Interviewer: What is the target?

Designer: It is an XRE family transcriptional regulator from Bacillota, or possibly one domain of it. The site is a short loop and the helical surface beside it. The binder is a nanobody, numbered sequentially along its chain. Nothing here has been made or assayed, so all structures and binding effects are predictions.

Interviewer: The target sequence is: MIDDSSMKFCNLLAQMIKEAGLSNVKFYTALGIKKPYFYDILSGKVNPPPSERQFAMLRLLKPKPEQIELFFDLAAQERNEVPADIAQTLKNKDLCRELRNDIDYEKLLKNGEYKNE

The starting nanobody is: QVKLQESGGGLVQPGGSLRLSCASSVPVSSIEYMGWYRQAPGKQRELVAGIDKDGDADYADSVKGRFTISRDDAKNTVFLQMNSLTTEDTAVYYCNALYFSDYKIRDYWGQGTQVTVSS

Co-folded model of the target and the binder:
Amino acid sequence: MIDDSSMKFCNLLAQMIKEAGLSNVKFYTALGIKKPYFYDILSGKVNPPPSERQFAMLRLLKPKPEQIELFFDLAAQERNEVPADIAQTLKNKDLCRELRNDIDYEKLLKNGEYKNE
Amino acid sequence: QVKLQESGGGLVQPGGSLRLSCASSVPVSSIEYMGWYRQAPGKQRELVAGIDKDGDADYADSVKGRFTISRDDAKNTVFLQMNSLTTEDTAVYYCNALYFSDYKIRDYWGQGTQVTVSS
């Protein structure tokens, strides 16, 4: 059974801004983005922002640790990307090499054909 | 470096009005955001109102319709007009500014001004 009441990035963002004691005006001003774009994000009209801005948002919001994981997961889910915190962590060459040891490239490339459509 | 100085606080009866002023050491027209926060004894500092460079303003729900933030570039000052005051508005009020300098946004605070609402 799929629960369609799941949290959206824009709803979490609005909650986090309020919990940080920031007005919307103060938040988008401190973030350095324009008002129309901020409200497009906050209304869900556009995707969550790219990774650099996600980190900038979290530096301003200073949320509880449990909200940090959810923030990155929701942004990644809605952008159809790897979570930005995971992507940043995997720039470590040793971790990347360890993960590659378990990749079946024959299977991966076959599945990629289906997803390119 | 931005220095902020609040004024206009004082003692007022319930239902009364006060106007707070925040003078800035740099032109207000060059400041990206100015706002007012307040802190009552034993409570956390809370947002009251804020205004950006374009004049877009936000207000806390508790003050909407009673308080108005405005800016006067000629006087180099941001104002908070407070009407219909109640004892719950008693607090130290702080001016706040976000200023871009050297490609960095910096957060500046005033020393605060006391507002006391009592009969």

Where do they meet?

Designer: The target contributes Gly21, Leu22 and Ser23 in the loop, and Asn24, Val25, Lys26, Tyr28, Thr29, Ala30 and Lys35 in helices. The nanobody uses its three CDR loops and part of its framework. Each mutant is compared with the parent sequence, meaning the best nanobody so far.

Interviewer: What happens with tryptophan in place of Tyr33?

Designer: Tyr33, in CDR1, rests against the target's Val25, Lys26 and Thr29. The mutation is predicted to weaken binding greatly and is dropped. The mutant cannot be placed reliably on the target. Perhaps the larger ring does not fit among its present neighbours.

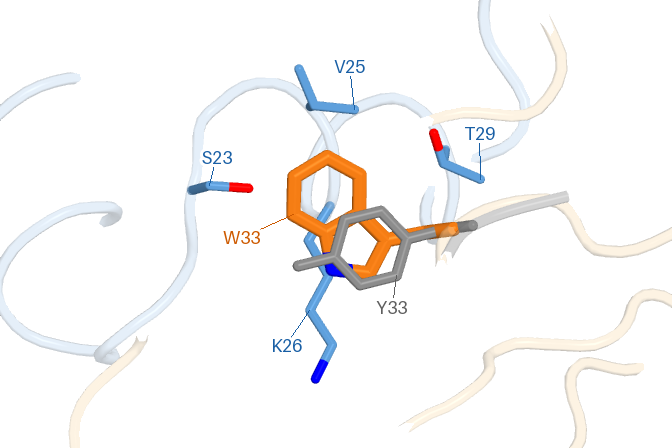
Tryptophan in place of Tyr33, overlaid on the parent's pose near Val25, Lys26 and Thr29, with the old side chain gray, the new one orange and target residues blue. Throughout, dashed lines are the polar contacts of just the one model drawn; the text goes by what most predictions agree on, which may be fewer bonds.

Interviewer: And serine in place of Asp58?

Designer: This CDR2 aspartate lies against the target's Ser23 and Val25 and hydrogen-bonds to the backbone of Asn24 and Val25. Predicted affinity decreases, so Asp58 stays. The mutant's pose is uncertain. A carboxylate suits the exposed backbone NH groups at the start of a helix, and a short, neutral serine probably cannot substitute.

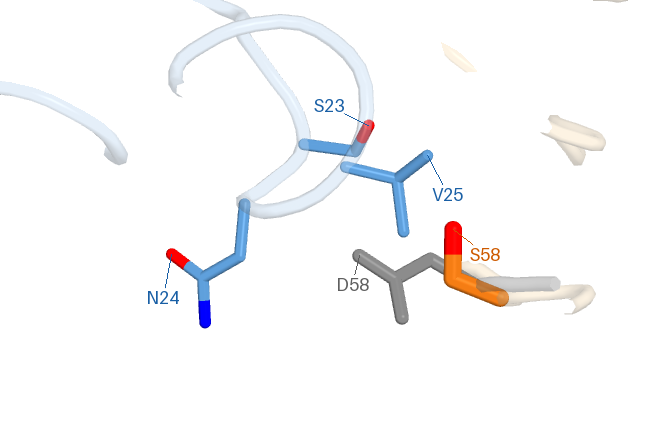
Serine in place of Asp58, overlaid on the parent's pose beside Ser23, Asn24 and Val25.

Interviewer: What about serine in place of Asp52?

Designer: Asp52, also in CDR2, touches the target's Val25 and hydrogen-bonds to Tyr28. This mutant outperforms in silico and becomes the parent sequence. Ser52 only grazes Val25 and Thr29, but the binder's Asp56 now contacts Val25 and takes over the bond to Tyr28, while its Leu98 leaves Thr29. A smaller residue may give Asp56 room and ease repulsion between nearby acids.

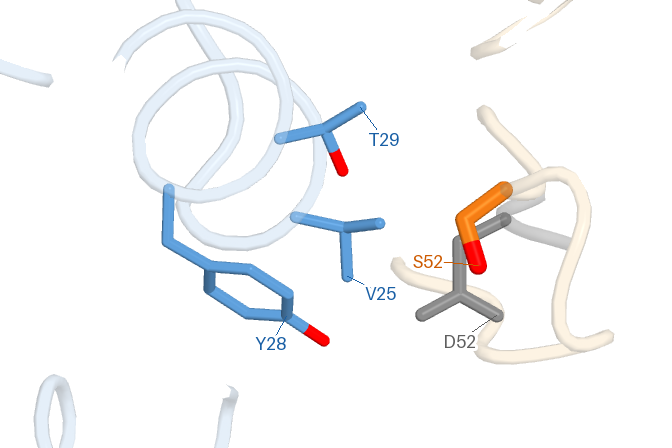
Serine in place of Asp52, with Val25, Tyr28 and Thr29.

Interviewer: How does phenylalanine in place of Leu98 fare, together with asparagine in place of Asp107?

Designer: Both are in CDR3. Leu98 sits against the target's Lys26 and Ala30, and in this parent Asp107 forms a salt bridge with Lys26. The pair is predicted to impair binding severely, and neither is kept. No dependable pose emerges. The ring may crowd the helix, or the lost charge may matter, but the effects cannot be separated.

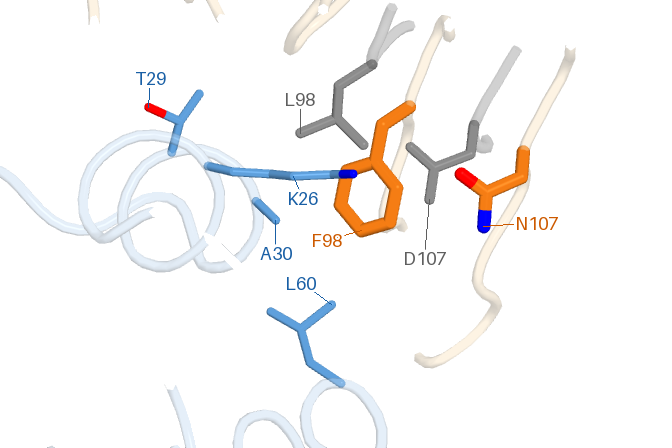
Phenylalanine in place of Leu98 and asparagine in place of Asp107, with Lys26, Thr29, Ala30 and Leu60.

Interviewer: What does glutamate in place of Asp56 do?

Designer: Asp56, in CDR2, contacts the target's Val25, hydrogen-bonds to Tyr28 and forms a salt bridge with Lys35. Predicted affinity is essentially unchanged, so the parent sequence stands. Glutamate keeps the salt bridge and the Val25 contact. It loses the Tyr28 bond but lies against Lys35, which may compensate.

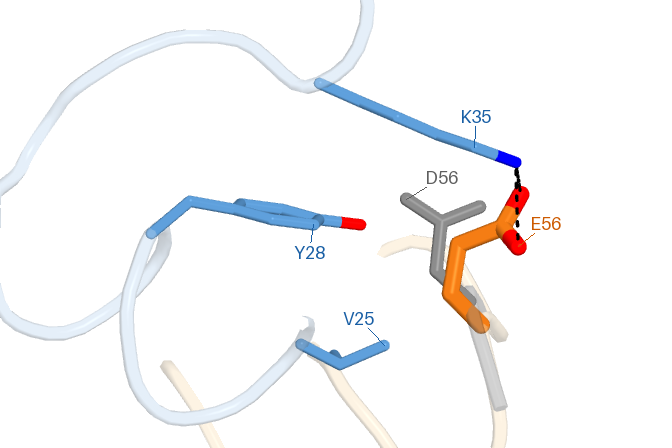
Glutamate in place of Asp56, with Val25, Tyr28 and Lys35.

Interviewer: And threonine in place of Glu32?

Designer: Glu32, in CDR1, only brushes the target's Thr29. The mutant underperforms in silico and is set aside. Its placement is unreliable, and so slight a contact does not explain the loss.

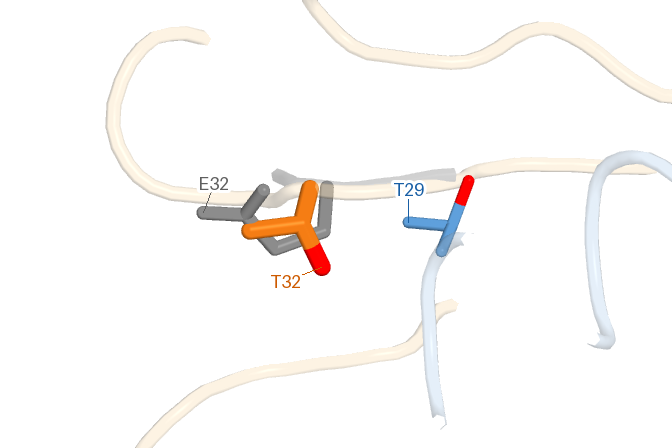
Threonine in place of Glu32, near Thr29.

Interviewer: What about phenylalanine in place of Asp56?

Designer: That removes the aspartate that meets the target's Val25, Tyr28 and Lys35. The mutant performs about like the parent in silico and is not adopted. The pose shifts, putting Phe56 against the target's Thr29, Gly32, Ile33 and Lys34. The binder's Glu32, Tyr33 and Leu47 gain contacts with Leu60, Ala30 and Val25 respectively. Meanwhile Tyr33 loses Ser23 and Val25, and the binder's Tyr37 loses its bond to Lys26. New packing seems to offset the lost polar contacts.

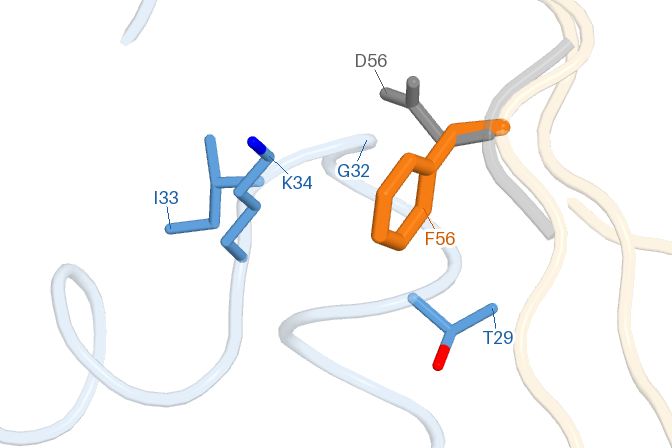
Phenylalanine in place of Asp56, with the old binder overlaid on the new pose beside Thr29, Gly32, Ile33 and Lys34.

Interviewer: Take methionine in place of Ile105, along with glutamate in place of Asp107.

Designer: In CDR3, Ile105 touches the target's Ala30, and Asp107 pairs with Lys26. Together the mutations are predicted to strengthen binding, and both enter the parent sequence. Met105 still touches Ala30, and Glu107 keeps the salt bridge. Longer, more flexible side chains may reach the same partners more comfortably, though neither mutation can be credited alone.

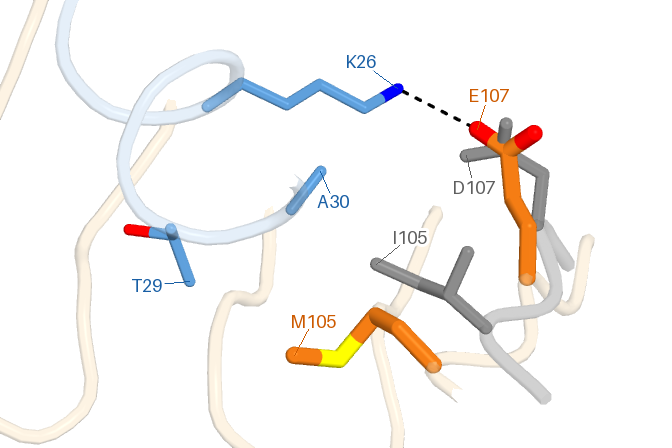
Methionine in place of Ile105 and glutamate in place of Asp107, with Lys26, Thr29 and Ala30.

Interviewer: And aspartate in place of Glu32?

Designer: The glutamate makes only glancing contact with the target's Thr29. Predicted affinity holds roughly level, and Glu32 remains. Aspartate also skims Thr29, and the binder's Leu98 regains contact there. Given the threonine result, negative charge may matter more than length, perhaps because target lysines are nearby.

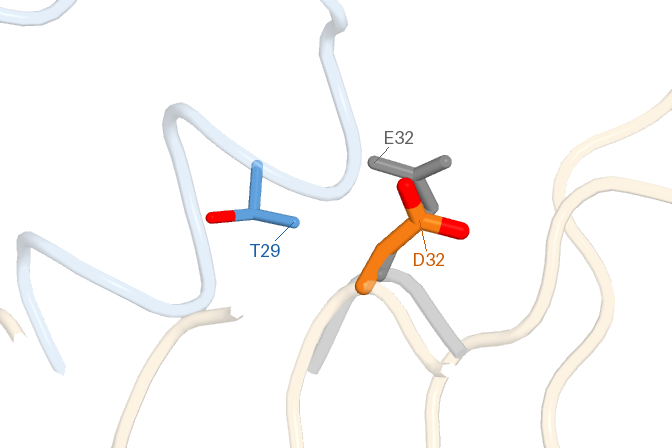
Aspartate in place of Glu32, near Thr29.

Interviewer: What happens with asparagine in place of Asp56?

Designer: Here Asp56 lies against the target's Val25 and Lys35, with its Tyr28 bond and Lys35 salt bridge intact. Predicted affinity decreases sharply, so the mutation is discarded. There is no trustworthy pose. Asparagine has aspartate's shape without its charge, suggesting that this pose depends on the salt bridge. Phenylalanine is also uncharged, but it comes with a shifted pose and different contacts.

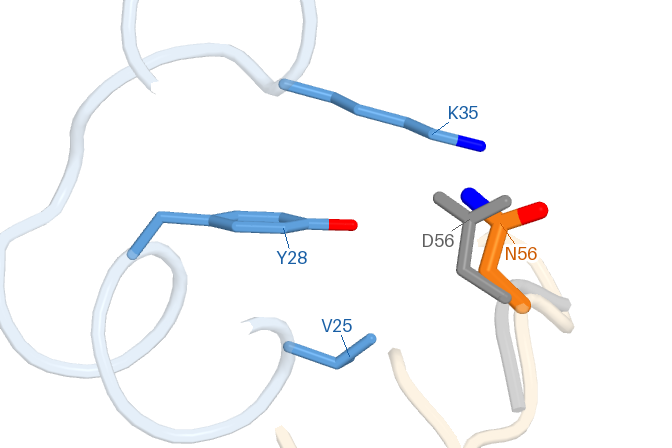
Asparagine in place of Asp56, overlaid on the parent's pose beside Val25, Tyr28 and Lys35.

Interviewer: How about tryptophan in place of Asn96?

Designer: Asn96, in CDR3, hydrogen-bonds to the target's Lys26. The mutant underperforms badly in silico, and Asn96 is retained. The complex has no well-defined arrangement. Tryptophan lacks an oxygen to accept the lysine's hydrogen bond, and its bulk probably crowds the groups around it.

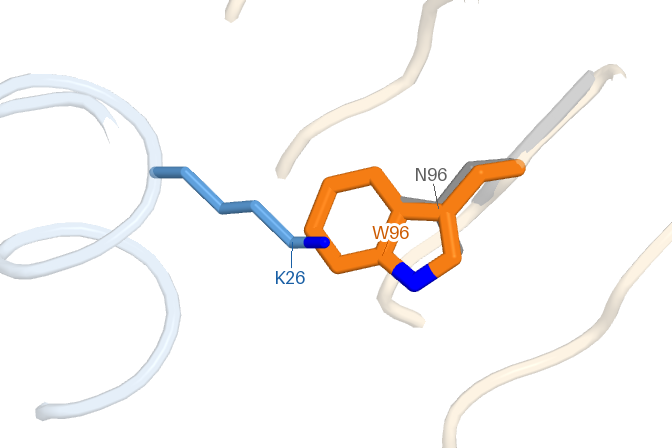
Tryptophan in place of Asn96, overlaid on the parent's pose beside Lys26.

Interviewer: What about asparagine in place of Asp58, with tryptophan in place of Glu107?

Designer: Asp58 hydrogen-bonds to the target's Ser23 and to the backbone of Asn24 and Val25, while Glu107 pairs with Lys26. This combination is predicted to weaken binding markedly and is not carried forward. Its pose is unresolved. Both mutations remove a negative charge from a polar contact, so either could be responsible.

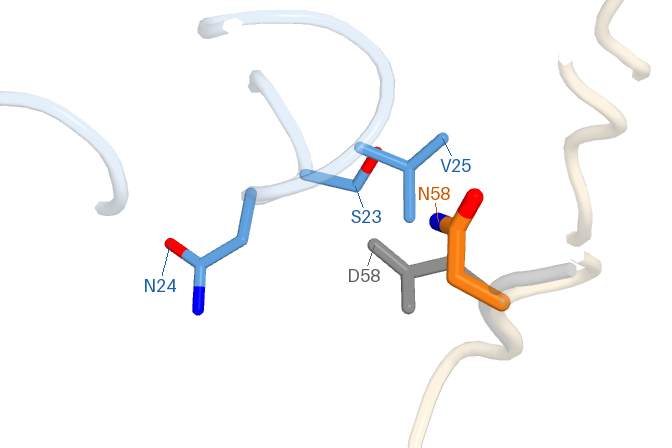
Asparagine in place of Asp58, overlaid on the parent's pose beside Ser23, Asn24 and Val25.

Interviewer: And alanine in place of Asp58, by itself?

Designer: That replaces the same aspartate, with its bonds to the target's Ser23, Asn24 and Val25. Predicted affinity decreases steeply, and the parent sequence is unchanged. The mutant has no convincing placement. Alanine's side chain cannot hydrogen-bond at all, which supports the idea that Asp58 anchors the start of the helix.

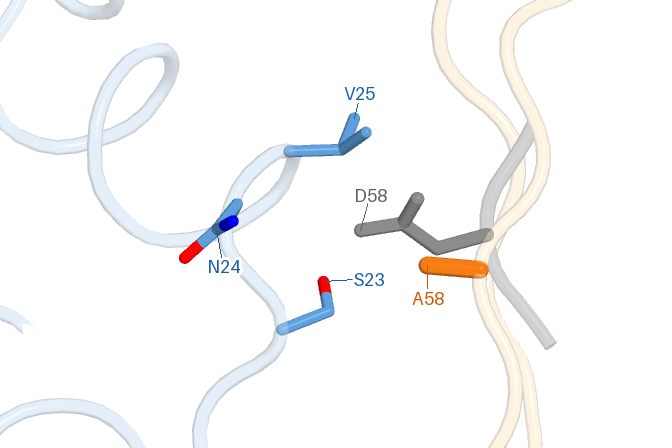
Alanine in place of Asp58, with Ser23, Asn24 and Val25.

Interviewer: What does tryptophan in place of Tyr33 do in the current parent sequence?

Designer: Tyr33 still rests against the target's Val25, Lys26 and Thr29. The mutation is predicted to improve binding and joins the parent sequence. Trp33 covers the same residues. The binder's Leu47 gains contact with Leu22 and its Leu98 with Thr29, while Met105 leaves Ala30. The earlier tryptophan mutant lacks Ser52, Met105 and Glu107, so context evidently matters. Ser52 may make room for the broader ring, but no mutant isolates that effect.

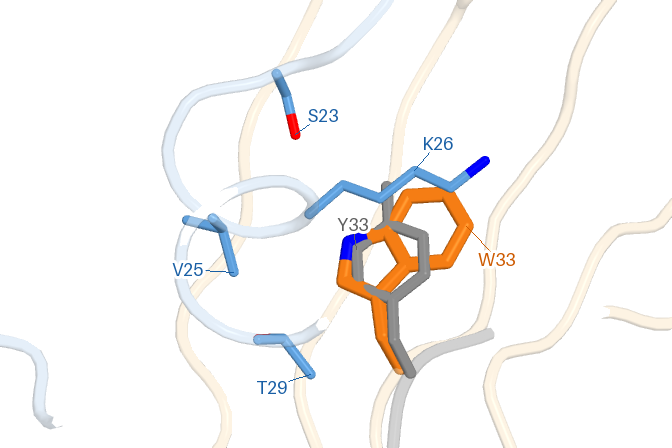
Tryptophan in place of Tyr33, with Ser23, Val25, Lys26 and Thr29.

Interviewer: And leucine in place of Trp33?

Designer: The tryptophan spans the target's Val25, Lys26 and Thr29. Leucine is predicted to impair binding heavily, so Trp33 stays. The nanobody adopts a different pose, with Leu33 against the target's Tyr39. Being hydrophobic is apparently not enough, and the original patch seems to need a flat aromatic face.

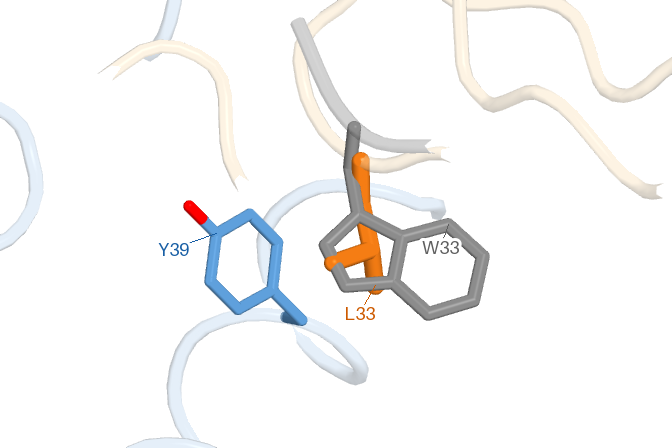
Leucine in place of Trp33, with the old binder overlaid on the new pose beside Tyr39.

Interviewer: How does methionine in place of Ser52 fare?

Designer: Ser52 just grazes the target's Val25 and Thr29. The mutant underperforms by a wide margin in silico and is dropped. Met52 reaches Val25 and Tyr28, but the binder's Asp56 loses both, and its Leu47 loses Leu22. The long side chain appears to displace a more useful neighbour.

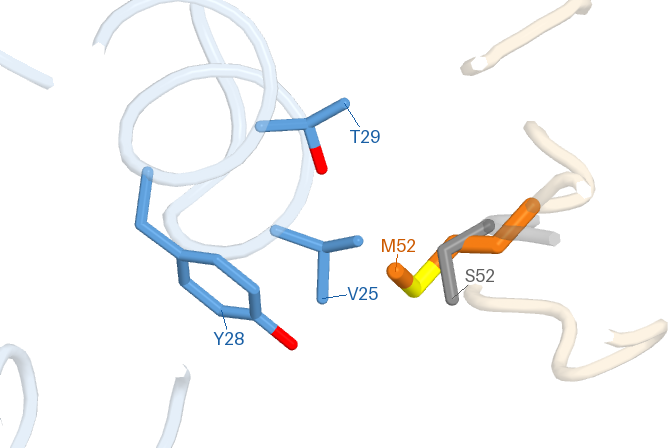
Methionine in place of Ser52, with Val25, Tyr28 and Thr29.

Interviewer: And valine in place of Ser52?

Designer: Again the serine is only lightly touching the target's Val25 and Thr29. Predicted affinity decreases, and Ser52 is kept. Val52 presses on Val25 and the binder's Met105 regains Ala30, but its Trp33 and Asp56 lose Val25, and Leu47 loses Leu22. Even modest bulk here seems to cost the neighbours their contacts.

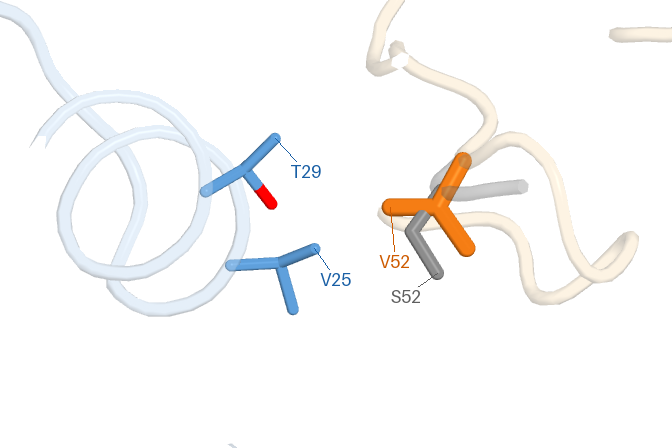
Valine in place of Ser52, with Val25 and Thr29.

Interviewer: What about threonine in place of Asp58, with tyrosine in place of Glu107?

Designer: Asp58 holds the backbone of the target's Asn24 and Val25, and Glu107 pairs with Lys26. The two mutations are predicted to weaken binding drastically, and neither is retained. No reliable pose appears. Hydroxyls are probably poor substitutes for these carboxylates, though the loss cannot be assigned to either position.

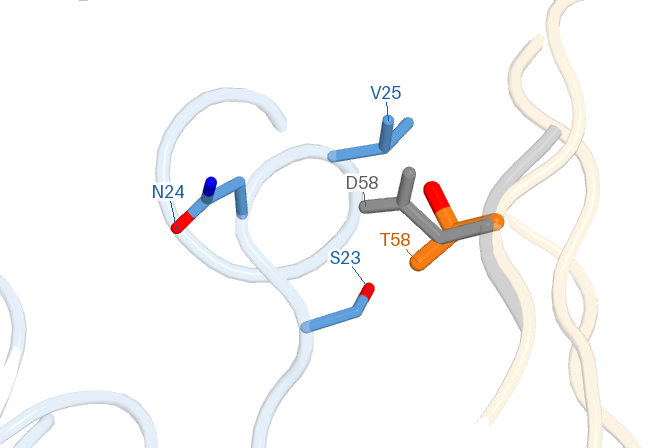
Threonine in place of Asp58, overlaid on the parent's pose beside Ser23, Asn24 and Val25.

Interviewer: Which design is best overall?

Designer: The one carrying Trp33, Ser52, Met105 and Glu107. It far outperforms the starting nanobody in silico, although confidence in its predicted interface is only moderate. Its sequence is: QVKLQESGGGLVQPGGSLRLSCASSVPVSSIEWMGWYRQAPGKQRELVAGISKDGDADYADSVKGRFTISRDDAKNTVFLQMNSLTTEDTAVYYCNALYFSDYKMREYWGQGTQVTVSS

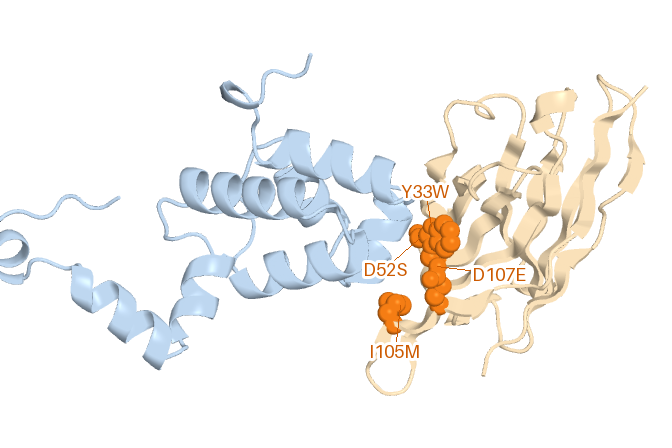
The whole final complex, with the target pale blue, the binder pale orange and side chains that differ from the start as orange spheres.

Interviewer: So what does this target want from a binder?

Designer: The predictions favor a compact nonpolar patch surrounded by well-placed polar groups. On the binder, an aromatic at 33 covers the target's Val25, Lys26 and Thr29, with tryptophan preferred only alongside the other retained mutations. Leu98 and the framework's Leu47 extend the patch to the target's Ala30 and Leu22.

The target's Lys26 is met by an acid at binder position 107 and by hydrogen bonds from Asn96 and Tyr37, which also bonds to the target's Gly21 backbone. Aspartate at 58 holds the backbone of Asn24 and Val25, and in this pose an acid at 56 pairs with Lys35. A small serine at 52 seems to leave its neighbours room, and an acid is favored at 32 despite little contact.

The predictions argue against replacing Asp58, against threonine at 32, leucine at 33 or asparagine at 56, and against added bulk at 52 or 96.